Recognition of a plasmid maintenance system killer protein by an antibody Fv

The starting design is an antibody Fv modelled against a bacterial plasmid maintenance system killer protein. All structures and changes in binding here come from computer prediction, not laboratory measurement.

Target sequence: MIQTFADGATRRLFEDDRRRGFRGLDYERALMLLDALDAATSLAALRSLQATRLHALKGPHKGRWAMTVNARWRISFRFRAGNAGEVRIEDYHKG

Starting design: VH: EVTLKESGPALVKPTQTLTLTCTFSGFTFNTKRMYIGWIRQPPGKALEWLANIRSNDGKYYNPSLKNRLTISKDTSKNQVVLTMTNMDPVDTATYYCARSGLIHESVWGQGTMVTVSS VL: DIQMTQSPSSLSASVGDRVTITCLASEDILIHLAWYQQKPGKAPKLLIYAASSLQSGVPSRFSGSGSGTDYTLTISSLQPEDFATYYCQQHSLSSSTFGGGTKVEIK

Co-folded model of the target and the binder:
Amino acid sequence: MIQTFADGATRRLFEDDRRRGFRGLDYERALMLLDALDAATSLAALRSLQATRLHALKGPHKGRWAMTVNARWRISFRFRAGNAGEVRIEDYHKG
Amino acid sequence: EVTLKESGPALVKPTQTLTLTCTFSGFTFNTKRMYIGWIRQPPGKALEWLANIRSNDGKYYNPSLKNRLTISKDTSKNQVVLTMTNMDPVDTATYYCARSGLIHESVWGQGTMVTVSS
Amino acid sequence: DIQMTQSPSSLSASVGDRVTITCLASEDILIHLAWYQQKPGKAPKLLIYAASSLQSGVPSRFSGSGSGTDYTLTISSLQPEDFATYYCQQHSLSSSTFGGGTKVEIK
Repeated sequence: MIQTFADGATRRLFEDDRRRGFRGLDYERALMLLDALDAATSLAALRSLQATRLHALKGPHKGRWAMTVNARWRISFRFRAGNAGEVRIEDYHKG
Repeated sequence: EVTLKESGPALVKPTQTLTLTCTFSGFTFNTKRMYIGWIRQPPGKALEWLANIRSNDGKYYNPSLKNRLTISKDTSKNQVVLTMTNMDPVDTATYYCARSGLIHESVWGQGTMVTVSS
Repeated sequence: DIQMTQSPSSLSASVGDRVTITCLASEDILIHLAWYQQKPGKAPKLLIYAASSLQSGVPSRFSGSGSGTDYTLTISSLQPEDFATYYCQQHSLSSSTFGGGTKVEIK
């Protein structure tokens, strides 16, 4: 389950369907990926859903995972004991 | 205990506007990602989703019926209201209201039968 | 608009049989799928949400599986109370679509 968000814009999109702040985001796909993350009980369950394109982040973001929304945007998060935290929709190039 | 109850006319004439009220209890309609919505089922046919409303007043309609539907809420009365304009005999159905919880959970009312005929 | 193709439209089975019902989505719905049971004159009852999560109070003989576009409801050993009509539902944040239903009848 999603326990925490890393920013307010991601939280408002997920909780309120407030579609602002992400130019070029595929909002329907982002919301569907966030729902899948919220429903997930393990990373293995997410990885089995090929459409998530789940991958580990490296460098300064080591310890986080990401799912691909589109060419520009990803959803990054920490995952522990069936829960997701610090969930954020972020630009690949901004970090 | 969570309950929802549909109310409205059992009989409507063609071209008239149908107004249905969903009265709910056992929860507060302020939880994020919660919907209350309407589904209908013509006799012997499949379920058809009509509309959803969220606690933040976000509204979503079946695209094939969007021009005929209006959904609203009155949280002080624990009510959600659906209006459907220009009723036709093909709109004869049982109409249900339902609360959807966090992703795909749902609680349904018992339904109310609406007949559209002259 | 997402189309849901449910099959079969009806089936005949005996108590103790394994029953399988399928729903195909016109596009990837990322496990945004629910299964309902409906008996005559009653409102639908939720069985499975998020494709595979069992609703509280639903017997463990019911299970859901699938991902992407292909989803399945399985009843491992059919009981007398399971003769009913079953529906799948896709639920996005902006819309919803039901399958056409599957009537499970006594053989």

Numbering is sequential along each chain rather than by an antibody scheme. The heavy chain faces a largely acidic surface. Heavy-chain R33 forms a salt bridge with target D35, rests against F14 and E15, and hydrogen-bonds to the F14 backbone. Heavy-chain K32 pairs with target D16 and touches E15, close to the like charge of R11. Heavy-chain N56 and Y60 hydrogen-bond to the target's D16 backbone and D17, respectively, and heavy-chain I103 leans on target D35.

The light chain covers a more hydrophobic patch. Its L30 meets target M32 and L33, its I31 meets target L49, and its L93 meets target L31. Light-chain H32 lies against target M32 and D35, hydrogen-bonding to the latter.

Each mutant is compared with the template, the best design so far, and only swaps that improve on it are carried forward.

1. Light-chain H32->F, compared with the template, is predicted to reduce affinity for the target. Histidine offers both a ring to target M32 and a hydrogen bond to D35, whereas phenylalanine offers only the ring. The missing bond is a plausible cause, although the mutant's placement is too uncertain to show its contacts.

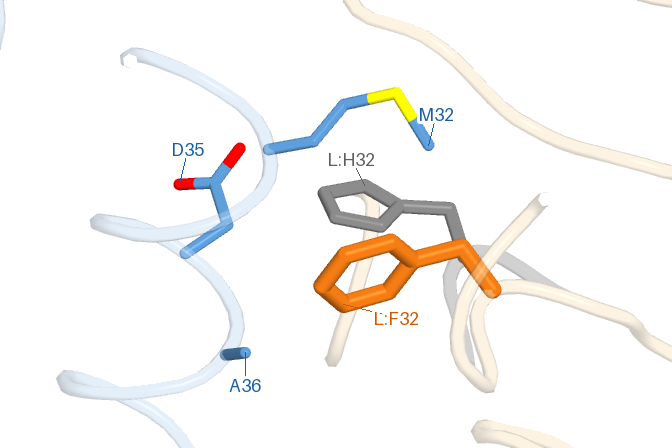
Light-chain H32->F, with the old side chain in gray, the new one in orange, and target M32, D35 and A36 in blue. In every panel, a dashed line is a polar contact in that particular model; the text follows the consensus of the predictions, so the two can differ.

2. The computed outcome for heavy-chain Y60->H, set against the template, is a wash. The shorter histidine gives up tyrosine's hydrogen bond to target D17 and finds no lasting partner. Heavy-chain R54 meanwhile gains a salt bridge to that aspartate, which may compensate. Tyrosine stays.

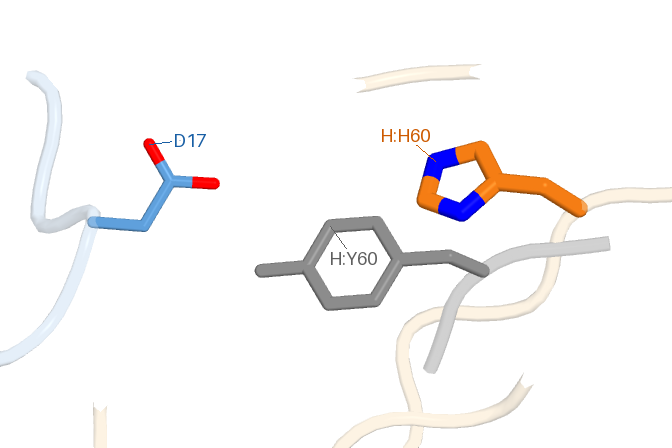
Heavy-chain Y60->H beside target D17.

3. Heavy-chain N56->H makes predicted binding essentially no different. Histidine keeps the hydrogen bond to the target's D16 backbone and also rests against that residue. Elsewhere, light-chain S92 gains a hydrogen bond to target E28, while heavy-chain K32 loses both its salt bridge to target D16 and its unfavorable closeness to R11. These changes may roughly cancel.

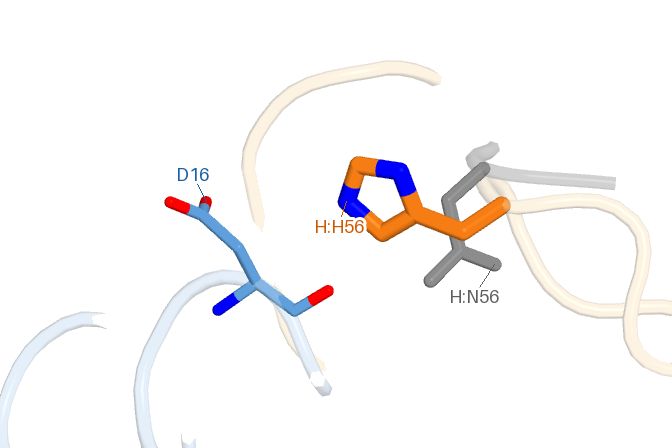
Heavy-chain N56->H beside target D16, with the old binder superimposed on the new pose.

4. For heavy-chain L102->S, the computed verdict is beneficial, and the mutant becomes the template. Neither leucine nor the small, polar serine touches the target consistently, and heavy-chain K32 loses its salt bridge to target D16. The contacts do not explain the gain.

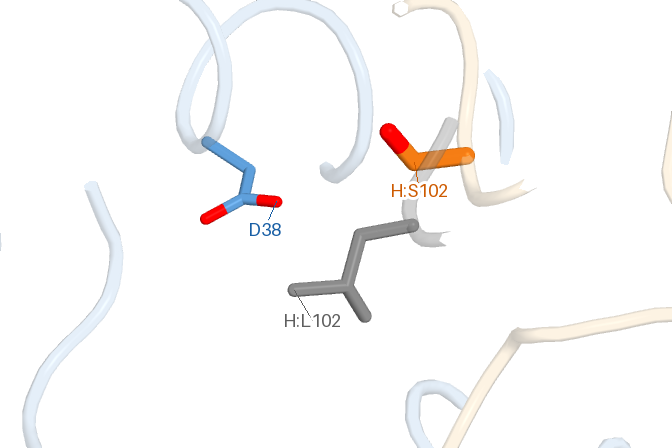
Heavy-chain L102->S with target D38.

5. By the model's reckoning, light-chain H32->F, now alongside heavy-chain S102, gives a far weaker binder than the template. Histidine's contacts with target M32 and D35 again give way to a complex that cannot be placed reliably. A purely nonpolar ring probably makes a poor neighbor for the aspartate's charge.

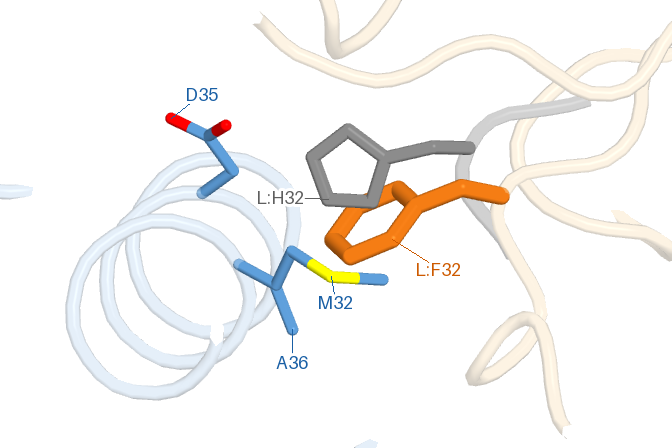
Light-chain H32->F with target M32, D35 and A36.

6. The swap modelled here is heavy-chain I103->K, and it appears to impair binding. Isoleucine sits against target D35 and A39, while lysine only grazes target M1 and forms no salt bridge despite the acidic surroundings. Heavy-chain H104 gains a hydrogen bond to target D35 and heavy-chain R33 gains contact with target E15, but these apparently cannot replace the lost packing.

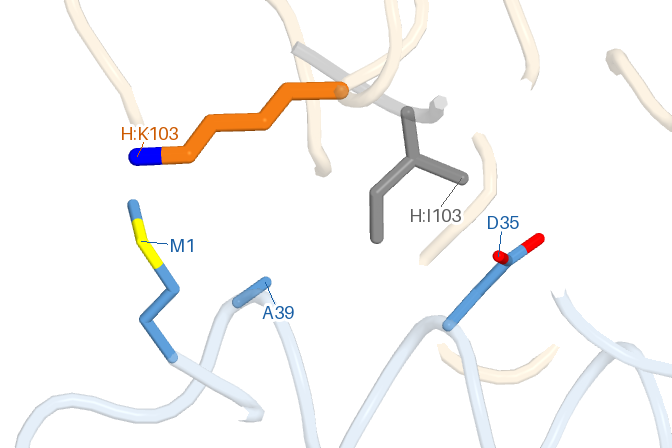
Heavy-chain I103->K with target M1, D35 and A39.

7. Light-chain L30->N is predicted to reduce affinity sharply relative to the template. Leucine nestles against target M32 and L33, and with asparagine no dependable arrangement emerges. Because the two side chains are similar in size, the result suggests that this patch needs hydrophobic character as well as bulk.

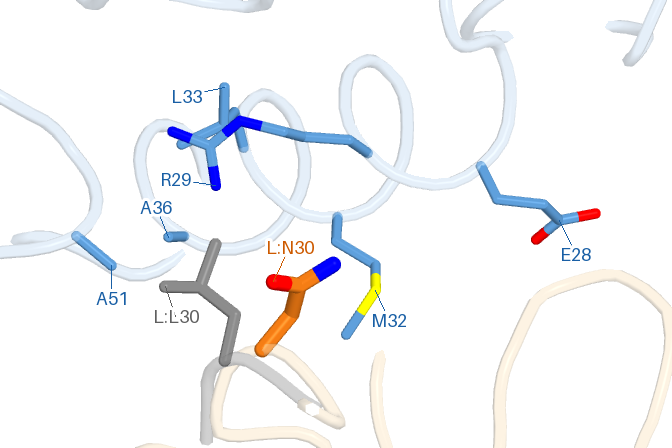
Light-chain L30->N overlaid on the earlier design's pose, among target residues including M32, L33 and A51.

8. The modelled outcome for light-chain S92->T, with the template as the point of comparison, is a gain. Serine has no regular partner, whereas threonine, larger by a methyl group, brushes target E28 and M32. Neighboring light-chain L93 also comes to rest on target D17, so the loop may fit more closely as a whole. The swap is kept.

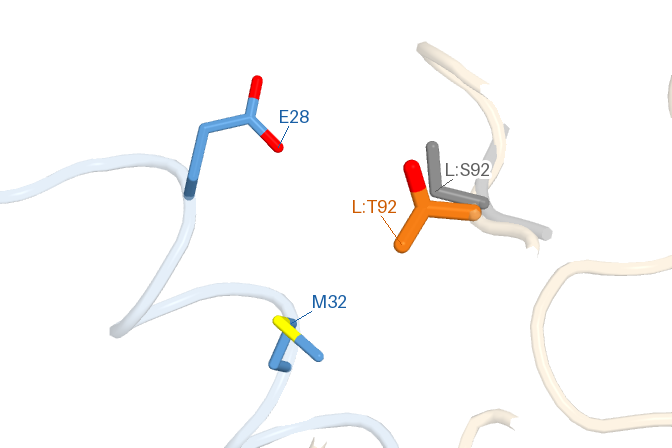
Light-chain S92->T beside target E28 and M32.

9. Heavy-chain R54->L makes predicted binding stronger. Arginine hydrogen-bonds to the backbone of target E15 and D16 and lies against D16; leucine instead settles against target D17. Those bonds may not repay the cost of ordering a long, charged side chain and stripping away its water. Leucine joins the template.

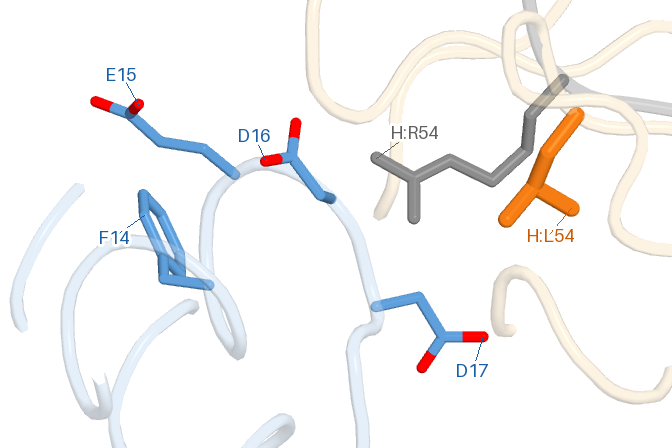
Heavy-chain R54->L with target F14, E15, D16 and D17.

10. The prediction for heavy-chain G58->N is favorable, and the swap is carried forward. Glycine makes no sustained contact, but asparagine hydrogen-bonds to both the backbone and side chain of target D17, a likely source of the gain. In addition, heavy-chain R33 trades its bond to the target's F14 backbone for a salt bridge with D38, and light-chain T92 closes against target M32.

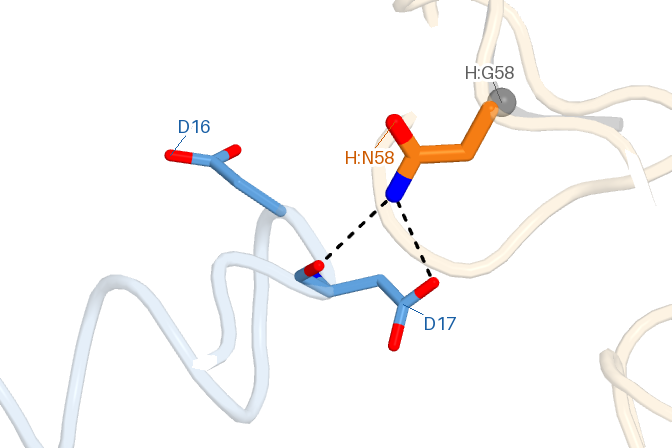
Heavy-chain G58->N beside target D16 and D17.

11. By the model's estimate, the heavy-chain K32->A mutant binds about as well as the template. Lysine here forms a salt bridge with target E15, while alanine only skims E15 and D16. The bridge seems to contribute little, as is common where water competes for surface charges.

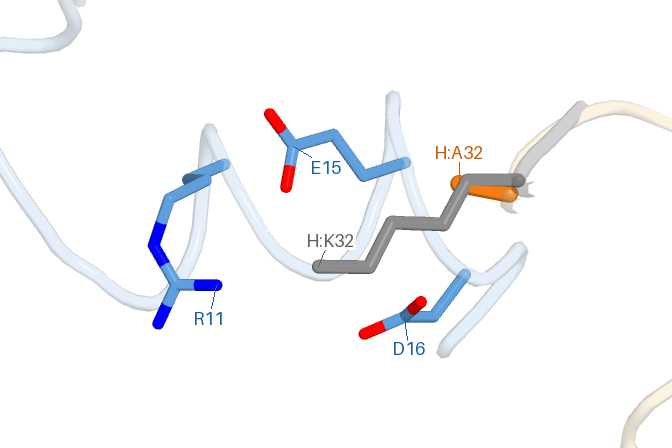
Heavy-chain K32->A with target R11, E15 and D16.

12. Light-chain H32->F is modelled on the current template, and it appears to impair binding severely. Histidine still touches target M32 and hydrogen-bonds to D35, and the phenylalanine mutant again has no trustworthy placement. The swaps adopted elsewhere do not seem to make this polar contact dispensable.

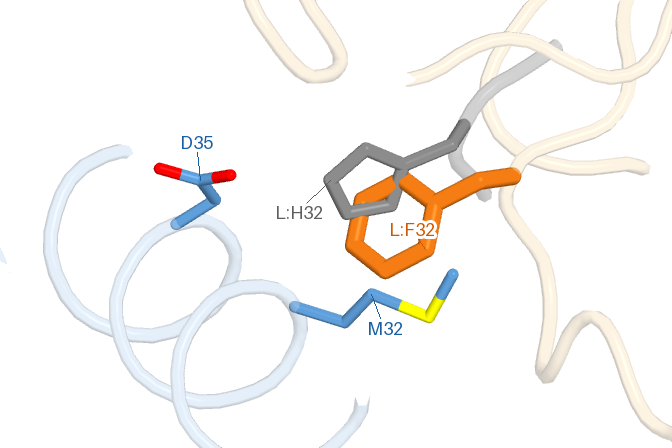
Light-chain H32->F beside target M32 and D35.

13. Heavy-chain K32->V is expected to preserve roughly the template's affinity. Valine replaces the salt bridge to target E15 with packing against E15 and D16, while heavy-chain R33 loses its backbone hydrogen bond to target E15 and its bridge to D38. As with alanine, charge at the swapped position looks optional, but lysine stays.

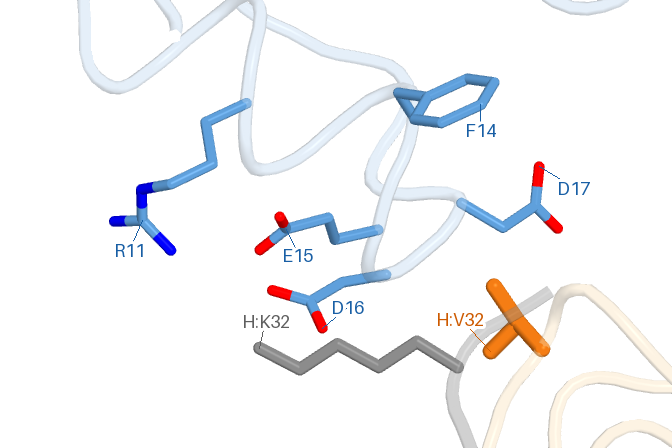
Heavy-chain K32->V among target residues including R11, E15 and D16.

14. The predicted outcome for light-chain L30->S, relative to the template, is a large loss. Leucine now contacts target A51 as well as M32 and L33, whereas the serine mutant's position on the target is unresolved. Like asparagine, serine is polar and probably cannot supply the hydrophobic cover this patch favors.

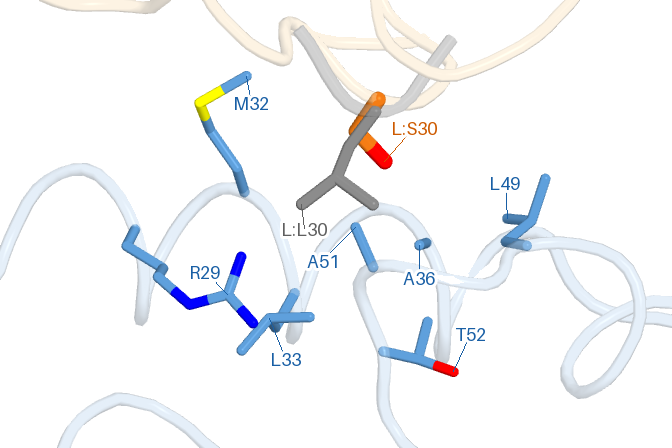
Light-chain L30->S overlaid on the earlier design's pose, among target residues including M32, L33 and A51.

15. Light-chain S94->R makes modelled binding weaker. Serine's hydrogen bond to target E28 becomes a salt bridge, and arginine also lies against target L31, but its charge approaches target R19. Heavy-chain R33 loses its backbone bond to target E15 and its bridge to D38, and heavy-chain L54 leaves target D17. In exchange, heavy-chain R33 and N58 bond to the target backbone at F14 and D16, respectively, and light-chain I29 meets target M32. Repulsion and rearrangement may together outweigh the new contacts.

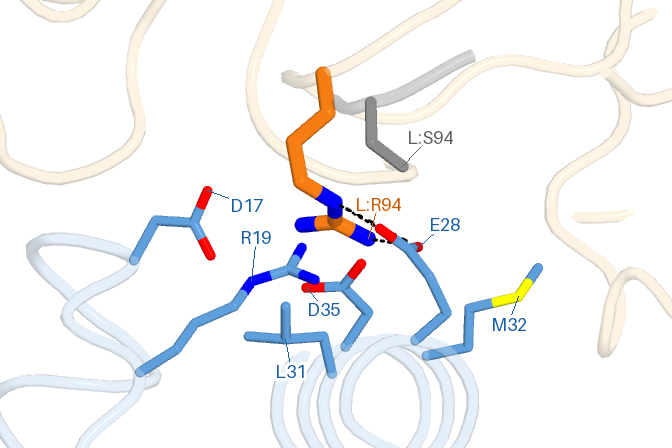
Light-chain S94->R among target residues including R19, E28 and L31.

The best design of the series carries heavy-chain R54->L + G58->N + L102->S and light-chain S92->T. It is predicted to bind far better than the start, and its interface is modelled with confidence.

Final design: VH: EVTLKESGPALVKPTQTLTLTCTFSGFTFNTKRMYIGWIRQPPGKALEWLANILSNDNKYYNPSLKNRLTISKDTSKNQVVLTMTNMDPVDTATYYCARSGSIHESVWGQGTMVTVSS VL: DIQMTQSPSSLSASVGDRVTITCLASEDILIHLAWYQQKPGKAPKLLIYAASSLQSGVPSRFSGSGSGTDYTLTISSLQPEDFATYYCQQHTLSSSTFGGGTKVEIK

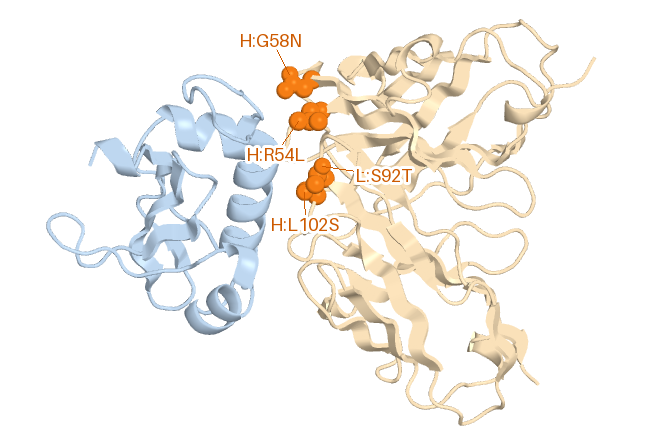
The whole final complex, with the target in pale blue, the binder in pale orange, and side chains that differ from the start as orange spheres.

On the light chain, the predictions favor a hydrophobic leucine at position 30 against target M32, L33 and A51, and a histidine at 32 that both touches target M32 and hydrogen-bonds to D35. Light-chain T92 adds packing against target M32, and the small light-chain S94 bonds to target E28.

On the heavy chain, they favor leucine at 54 and a hydrogen-bonding asparagine at 58 around target D17. Beside target D35, they favor isoleucine at heavy-chain 103 and serine at 102, which bonds to that aspartate in the final model. Heavy-chain R33 bridges target D35 and D38, although no swap tests it, while heavy-chain positions 32, 56 and 60 tolerate the replacements tried.

The predictions argue against small polar residues at light-chain 30, phenylalanine at light-chain 32, and long, positive side chains at heavy-chain 103 or light-chain 94. Acidic as this surface is, it appears to reward close fit and well-placed hydrogen bonds more than added positive charge.